# A nanobody against the C-terminal domain of chicken glutathione S-transferase

The target is the largely helical C-terminal domain of a chicken glutathione S-transferase, an enzyme that attaches glutathione to reactive compounds. The site spans two helical surfaces, one rich in methionine and valine, the other mixing nonpolar and acidic side chains, together with nearby loops.

Target sequence: DLKERALIDMYVEGLADLYELIMMNVVQPADKKEEHLANALDKAANRYFPVFEKVLKDHGHDFLVGNKLSRADVHLLETILAVEESKPDALAKFPLLQSFKARTSNIPNIKKFLQPGSQRKPRL

Starting nanobody: QVQLVESGGGLVQPGGSLRLSCAASGFNARFIIMGWFRQDPGKEREFVAALLWNYPVTAYADSVKGRFTISRDNAKNTLYLQMNNPKPEDTAVYYCARLDGLATMLDVENYDYWGQGTQVTVSS

A model of the two together, with the target as the first chain:
């Protein structure tokens, strides 16, 4: 479905922006690390996660688009895991994202792709 | 269990090249940063280069940018440091190091695992 593909592409593009911001914290010098991380976490909590929480709430399905697993779900999970590496309680205000994380992490093919060293995982 | 074993050190002429290898094991964390540090006797270890395993995020010390290249071979679980155009000031013991998580890769204190080191000597 062309509409579903457009939504998937839009979500993936937005998530890649947040993911890159989080990942670039690892190259920040010590005197700028705190400010960079705070900015990234603020965007996660106030710009990105509320949007995806609302998406899941609005349709009530287990996945972001089309009631089936897509690249958007994998990117959201990756982004959640990256944010949680720095702030373990990042999903405290987002119960549907909490459920999404638990559910999606237990899909066998997703577990395989999330492991360190996986060559099949999309790279940013 | 995490093991890091460096090899490839030795004597090199200025302007030549040398490649260091670090055979690694214990890839059991979601995010793994691996890098190279170097140390002269009586001094603190100095950051050289690092990468986030399986992601396109790298950093280099200013003193080695354009001359050294960090890379990895995922199939062999091996980290490399290609040292092109070495200078006498690059003489040091080089250490492979690993950090689990997304703390800044620039700070020696964030690295939990270290190899035994390999000597690189750049002759005059």
């Amino acid at each position: 479905d062309l509409k579903e593909r457009a939504l998937i592409d839009m979500y993936v593009e937005g998530l890649a922006d947040l993911y890159e911001l989080i990942m670039m914290n690892v190259v920040q010098p010590a005197d700028k690390k705190e400010e960079h991380l705070a900015n990234a976490l603020d965007k996660a909590a106030n710009r990105y996660f509320p949007v995806f929480e609302k998406v899941l709430k609005d349709h009530g399905h287990d996945f972001l688009v089309g009631n089936k697993l897509s690249r958007a779900d994998v990117h959201l999970l990756e982004t959640i895991l990256a944010v949680e590496e720095s702030k373990p309680d990042a999903l405290a205000k987002f119960p549907l994202l909490q459920s999404f994380k638990a559910r999606t992490s237990n899909i066998p093919n997703i577990k395989k792709f999330l492991q360190p060293g996986s060559q099949r995982k999309p790279r940013l | 269990q995490v093991q890091l074993v460096e090899s490839g050190g030795g004597l090199v002429q200025p302007g030549g090249s040398l490649r260091l290898s670090c055979a690694a094991s214990g890839f059991n964390a979601r995010f793994i940063i691996m890098g190279w540090f170097r140390q002269d006797p009586g001094k603190e270890r100095e950051f050289v280069a690092a990468l986030l395993w399986n992601y396109p995020v790298t950093a280099y010390a200013d003193s080695v940018k354009g001359r050294f290249t960090i890379s990895r071979d995922n199939a062999k679980n091996t980290l490399y440091l290609q040292m092109n155009n070495p200078k006498p000031e690059d003489t040091a013991v080089y250490y492979c190091a690993r950090l689990d998580g997304l703390a800044t890769m620039l700070d020696v204190e964030n690295y939990d695992y270290w190899g035994q080191g390999t000597q690189v000597t750049v002759s005059s």

Residues are numbered sequentially along each chain, not by an antibody scheme. Every structure and effect here is a computed prediction, and no binding was measured.

At the start, the nanobody's CDR1 loop places Arg30 against target Leu81, Phe31 against Met23, Ala82 and Glu85, and Ile33 against Val26. In CDR2, Tyr55 hydrogen-bonds to target Tyr19, while CDR3 residues 102 to 106 mainly cover the stretch from Met23 to Gln28. Substitutions are always in the nanobody, and each trial modifies and is compared with the template, the best design so far.

## The CDR loops

Trial 1, Trp53→His in CDR2, is predicted to weaken binding. The variant has no reliable placement on the target. Trp53 makes no lasting target contact, so the interface does not explain the loss; the large ring may instead support the loop's shape.

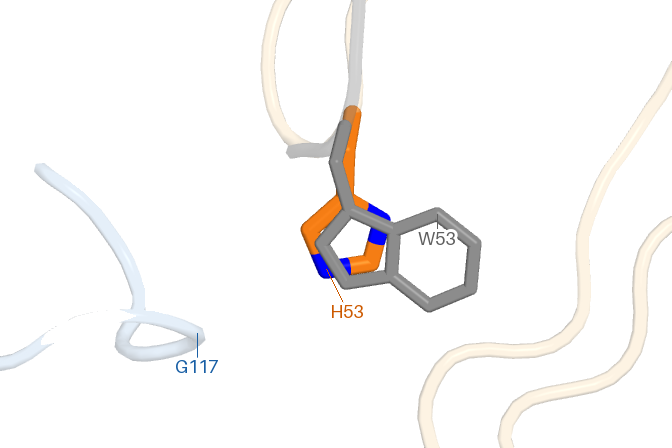
Trp53→His near target Gly117, with the old side chain gray, the new one orange and the target blue. Only one of the repeated predictions is pictured each time, with dashes for its possible hydrogen bonds; some don't hold up in repeat predictions, and the text doesn't count them.

Trial 2 combines Trp53→Gln, Thr58→Ile, Leu102→Asp and Ala103→Thr, and scores far below the template. Its position on the target is uncertain. Thr58 and Ala103 only graze the target, but Leu102 sits among target Met23, Val26, Ala82 and Glu85. Aspartate there would bring negative charge to a mostly nonpolar patch beside a glutamate, a plausible but unisolated cause.

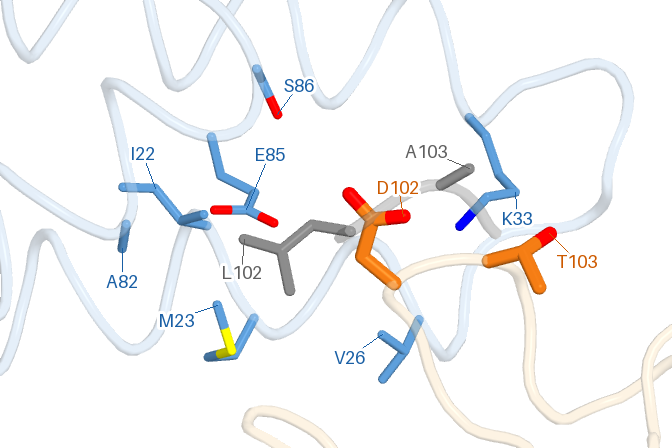
Leu102→Asp and Ala103→Thr with target Met23, Val26, Lys33, Ala82 and Glu85.

With Arg30→Lys, Phe31→Asn, Ala103→Phe and Asp107→Gln in trial 3, predicted binding is greatly reduced. No dependable complex emerges. Asparagine probably cannot replace the broad contact of Phe31 with target Met23, Ala82 and Glu85, though the other substitutions may contribute.

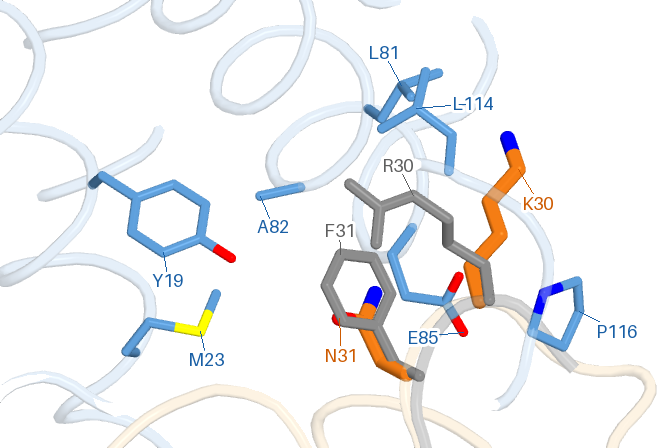
Arg30→Lys and Phe31→Asn with target Met23, Leu81, Ala82 and Glu85.

## CDR1 and the CDR3 tip

Trial 4 introduces Arg30→His, Ala103→Glu, Thr104→Ser and Asp112→Ala, and predicted binding is improved. Where Arg30 simply rests on target Leu81, His30 also touches Leu114 and hydrogen-bonds to Glu78 and Arg120, as suits a ring that can both donate and accept. Glu103 forms a salt bridge with target Lys33. Ser104 keeps threonine's hydrogen bond to the Gln28 backbone but not that to Val26, and position 112 stays off the interface. This trial cannot apportion the gain, and all four substitutions enter the template.

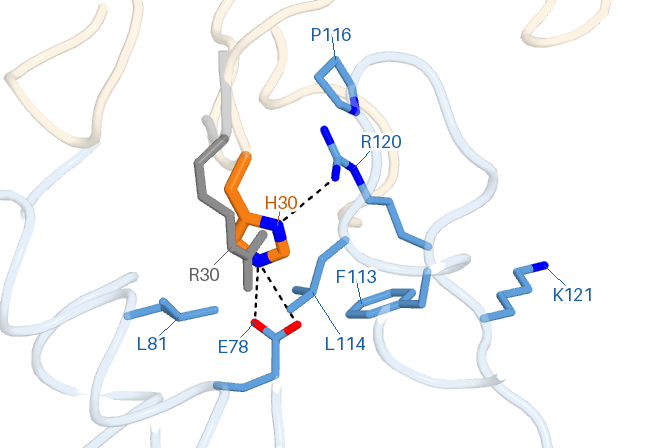
Arg30→His among target Glu78, Leu81, Leu114 and Arg120.

Leu106→Tyr, in trial 5, scores above the template and is carried forward. Leucine lies against target Val27, Gln28 and Pro29; tyrosine keeps the Val27 contact and adds a hydrogen bond to its backbone. In CDR2, Tyr55 settles against target Tyr19 and Met23, and Val57 reaches Met24. The new bond and closer packing may outweigh the hydrogen bonds lost by Tyr55 and Ser104.

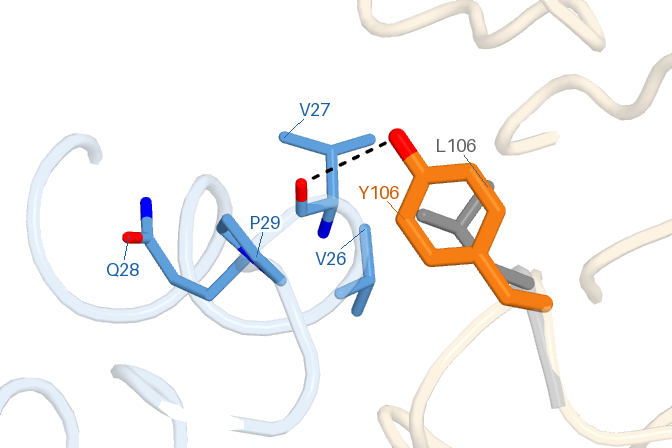
Leu106→Tyr beside target Val26, Val27, Gln28 and Pro29.

Trial 6, with Ala29→Phe, Val57→Gln, Ser104→Gln and Tyr106→Ile, is predicted to weaken binding sharply. Gln104 gains hydrogen bonds to target Asn25, but Ile106 loses tyrosine's hold on Val27 and only brushes Pro29. Gln57 shifts from target Met24 and Val27 to Met23 and Val26, Phe29 finds no stable partner, and nanobody Phe27 leaves target Gly117. The added bonds evidently do not offset the combined disruption.

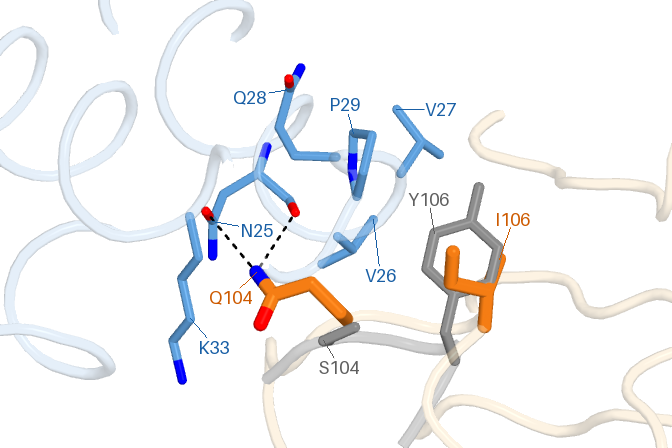
Ser104→Gln and Tyr106→Ile with target Asn25, Val27, Pro29 and Lys33.

## CDR1 and the helix carrying Glu78

Trial 7 makes the reversion His30→Arg and scores far below the template. Histidine's hydrogen bond to target Glu78 and contact with Leu114 disappear. Arginine lies on Leu81 with its positive charge near target Arg120, and nanobody Phe27 again leaves Gly117. Repulsion and the lost bond are likely costs in this template, suggesting that His30 contributes to the gain in trial 4.

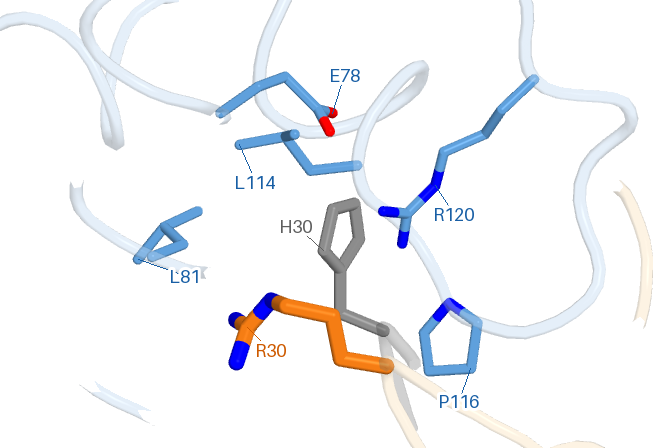
His30→Arg with target Glu78, Leu81, Leu114 and Arg120.

Predicted binding is also much reduced by Ala29→Met in trial 8. Alanine just reaches target Pro116, and methionine merely skims Gly117 and Arg120. Meanwhile, nanobody Phe27 and Val57 lose target Gly117 and Val27, respectively. As with Phe29, extra bulk may displace CDR1 without adding useful contact.

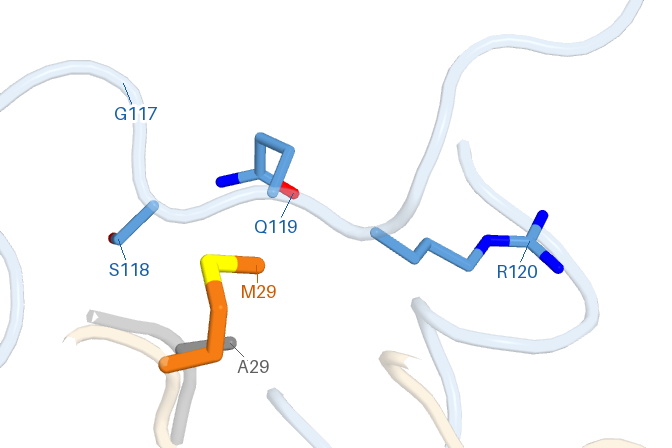
Ala29→Met near target Gly117 and Arg120, with the old binder laid onto the new pose.

Trial 9 brings together Ile33→Phe, Gly101→Arg, Leu102→Pro and Tyr106→Val, and falls far below the template. The model cannot place it with confidence. The substitutions alter residues touching target Val26 and Val27, and replacing glycine while introducing proline could reshape CDR3. No single cause can be separated out.

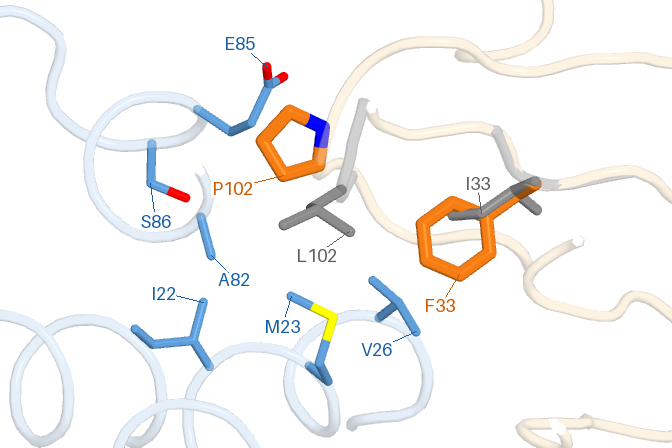
Leu102→Pro and Ile33→Phe near target Met23, Val26 and Ala82, with the variant laid onto the template's pose.

Phe31→Tyr, in trial 10, is predicted to weaken binding substantially. The ring keeps target Ala82 and Glu85 but trades Leu81 for Met23, and its hydroxyl gains no hydrogen bond. In CDR2, Leu52 loses target Met23, and Val57 loses Met24 and Val27. Accommodating the hydroxyl may shift this particular template out of its close fit.

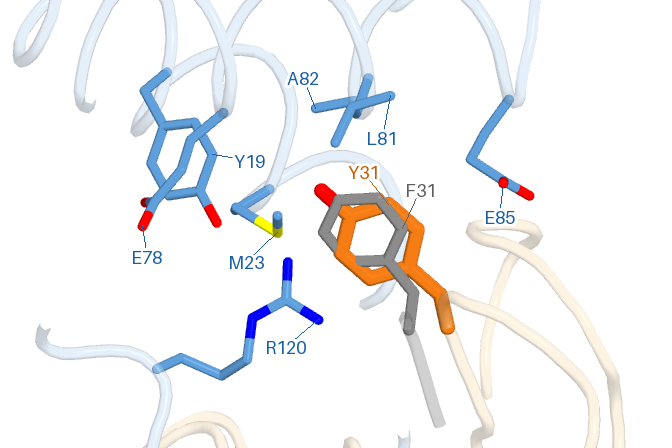
Phe31→Tyr among target Met23, Leu81, Ala82 and Glu85.

## CDR2 and its neighbouring loops

In trial 11, Trp53→Ser scores below the template. Neither residue holds a target contact, and the only interface change is that His30 regains target Leu81. The contacts again leave the loss unexplained, consistent with a structural role for tryptophan.

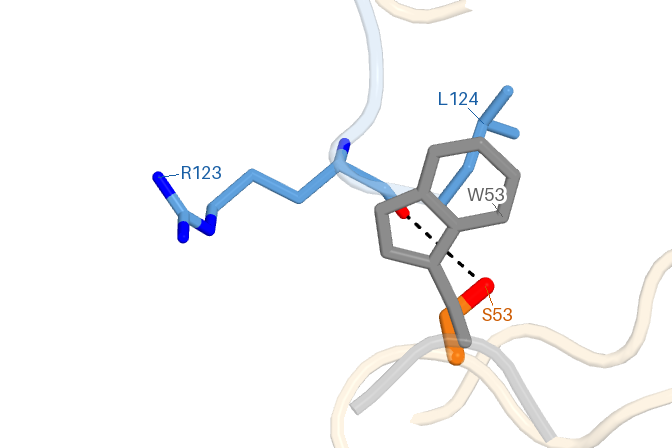
Trp53→Ser with target Arg123 and Leu124, the old binder laid onto the new pose.

Trial 12 makes Asn28→Ile, Leu52→Phe, Leu102→Gln and Asp107→Tyr, and predicted binding is strongly reduced. The binding mode becomes uncertain. Asn28 and Asp107 have little or no target contact, whereas both leucines touch target Met23. A bulkier residue at 52 or a polar one at 102 could spoil that nonpolar fit.

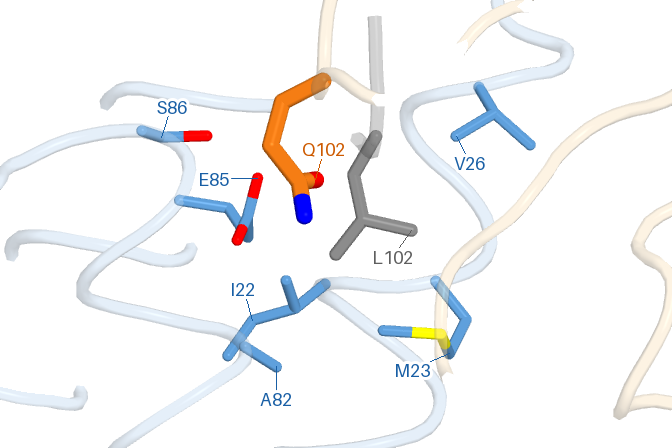
Leu102→Gln near target Met23, Val26, Ala82 and Glu85, with the variant laid onto the template's pose.

The set Ile32→Gly, Asn54→Gly, Val57→Ile and Leu102→Trp, trial 13, scores far below the template. It too lacks a well-defined placement. Tryptophan is nonpolar but may overfill leucine's space between the target helices, and the glycines could loosen CDR1 and CDR2.

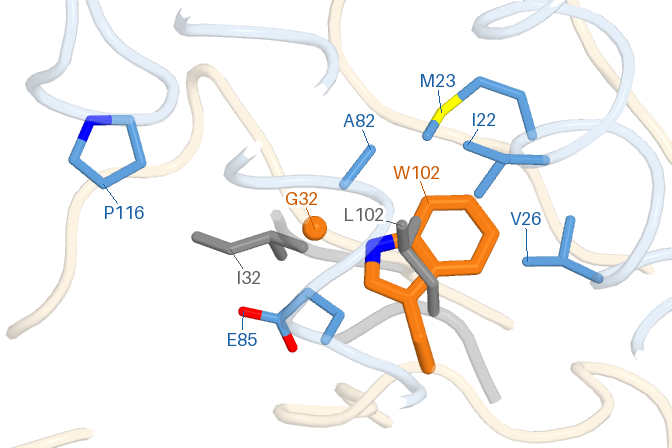
Leu102→Trp and Ile32→Gly near target Met23, Val26, Ala82 and Pro116, with the variant laid onto the template's pose.

With Tyr55→Trp in trial 14, predicted binding is essentially unchanged. Tryptophan keeps target Tyr19 and Met23, reaches Pro122 and hydrogen-bonds to Glu20, while nanobody Phe27 loses target Gly117. Either aromatic ring appears to serve here, and the template retains tyrosine.

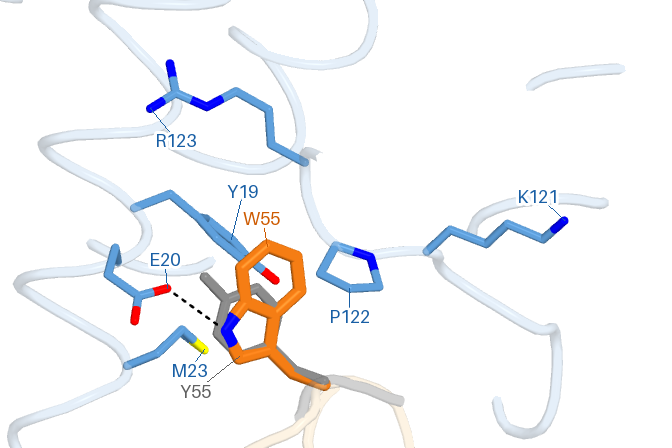
Tyr55→Trp with target Tyr19, Glu20, Met23 and Pro122.

Trial 15 combines His30→Arg, Phe31→Tyr, Val57→Ile and Tyr106→Leu, and scores about level with the template, which stays in place. Arg30 and Tyr106's replacement give up the hydrogen bonds to target Glu78 and Val27. However, Ile57 moves onto target Met23 and Val26, Leu102 bonds through its backbone to Asn25, and Ser104 regains the Gln28 backbone. Arg30 and Tyr31 are each costly alone, so their penalties depend on context. The rearranged contacts may compensate, and Arg30 shows no close approach to target Arg120 here.

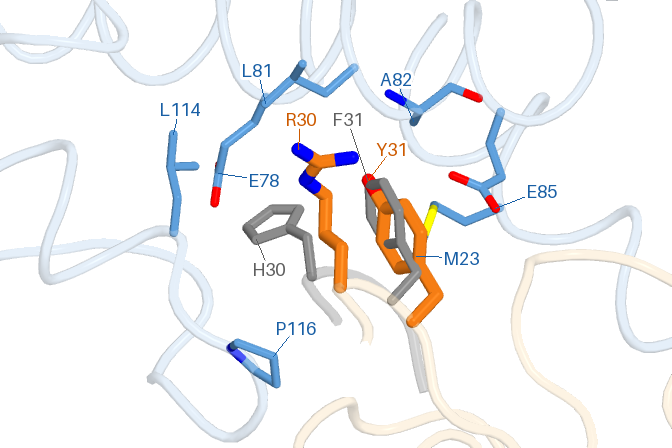
Phe31→Tyr and His30→Arg with target Met23, Glu78, Leu81, Ala82 and Glu85.

## CDR3 along Met23, Val26 and Val27

Trial 16, Met105→Ile, is predicted to strengthen binding and becomes the template. Both residues lie against target Val26 and Val27 and make a backbone-to-backbone hydrogen bond with Val26, so local contacts do not explain the gain. Elsewhere, nanobody Phe27 gains target Pro116, His30 gains Leu81 and Leu52 gains Val26. The less flexible, branched isoleucine may steady CDR3 and help the other loops settle.

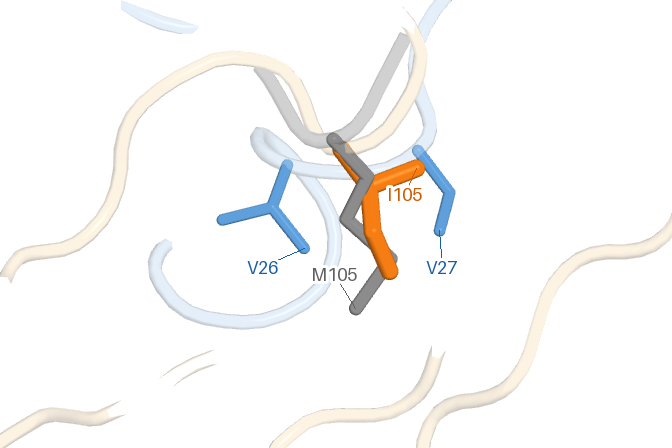
Met105→Ile against target Val26 and Val27.

Leu102→Lys, in trial 17, scores far below the template. No trustworthy placement remains. Although target Glu85 offers an opposite charge, the rest of this patch is Met23, Val26 and Ala82, where burying lysine is probably costly. This isolated substitution supports the suspicion that losing Leu102 contributes to the earlier combined losses.

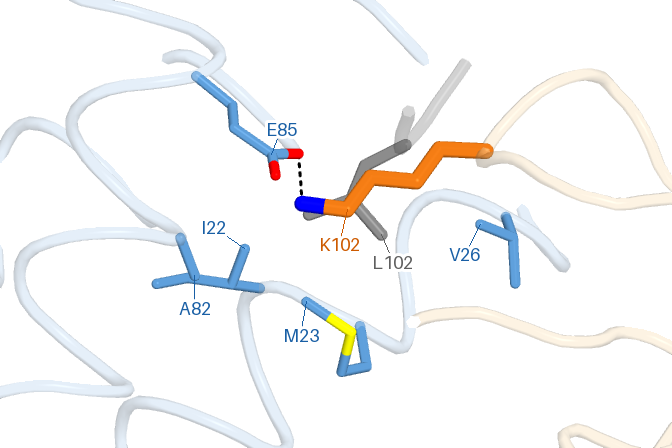
Leu102→Lys among target Ile22, Met23, Val26, Ala82 and Glu85.

## The interface as a whole

The best design is that of trial 16, carrying Arg30→His, Ala103→Glu, Thr104→Ser, Met105→Ile, Leu106→Tyr and Asp112→Ala. It scores far above the starting nanobody, and its interface is predicted with confidence.

Final sequence: QVQLVESGGGLVQPGGSLRLSCAASGFNAHFIIMGWFRQDPGKEREFVAALLWNYPVTAYADSVKGRFTISRDNAKNTLYLQMNNPKPEDTAVYYCARLDGLESIYDVENYAYWGQGTQVTVSS

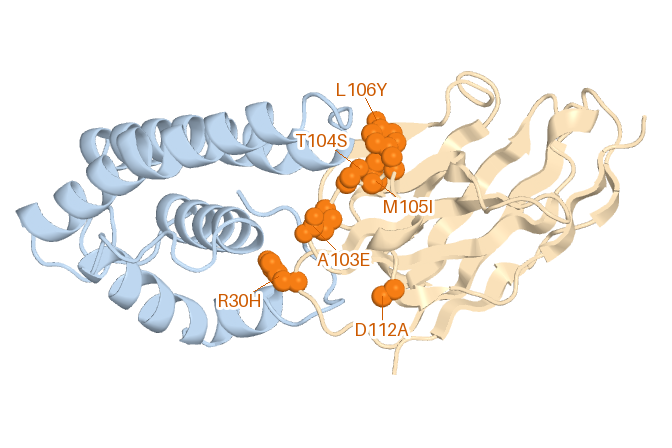
The final complex, with the target pale blue, the nanobody pale orange and side chains that differ from the start as orange spheres.

The predictions favor a closely fitted nonpolar centre: nanobody Leu102 among target Met23, Val26, Ala82 and Glu85, Phe31 against Leu81 and Ala82, and Ile33 and Leu52 on Val26. Along target Val26 and Val27, they favor branched Ile105 and aromatic Tyr106, both hydrogen-bonded to the target backbone. At the polar edge, His30 suits target Glu78 and Arg120, while either tyrosine or tryptophan at 55 covers Tyr19 and Met23. The case for Glu103, Ser104 and Ala112 is weaker: none is tested alone, and the Glu103 salt bridge is not among the final contacts.

The predictions argue against charge at 102, where no tested replacement matches leucine, against bulk at 29, and against smaller residues in place of Trp53, despite its lack of target contact. Arginine at 30 and tyrosine at 31 are best avoided as single substitutions, being tolerated in the improved template only together and alongside changes at 57 and 106.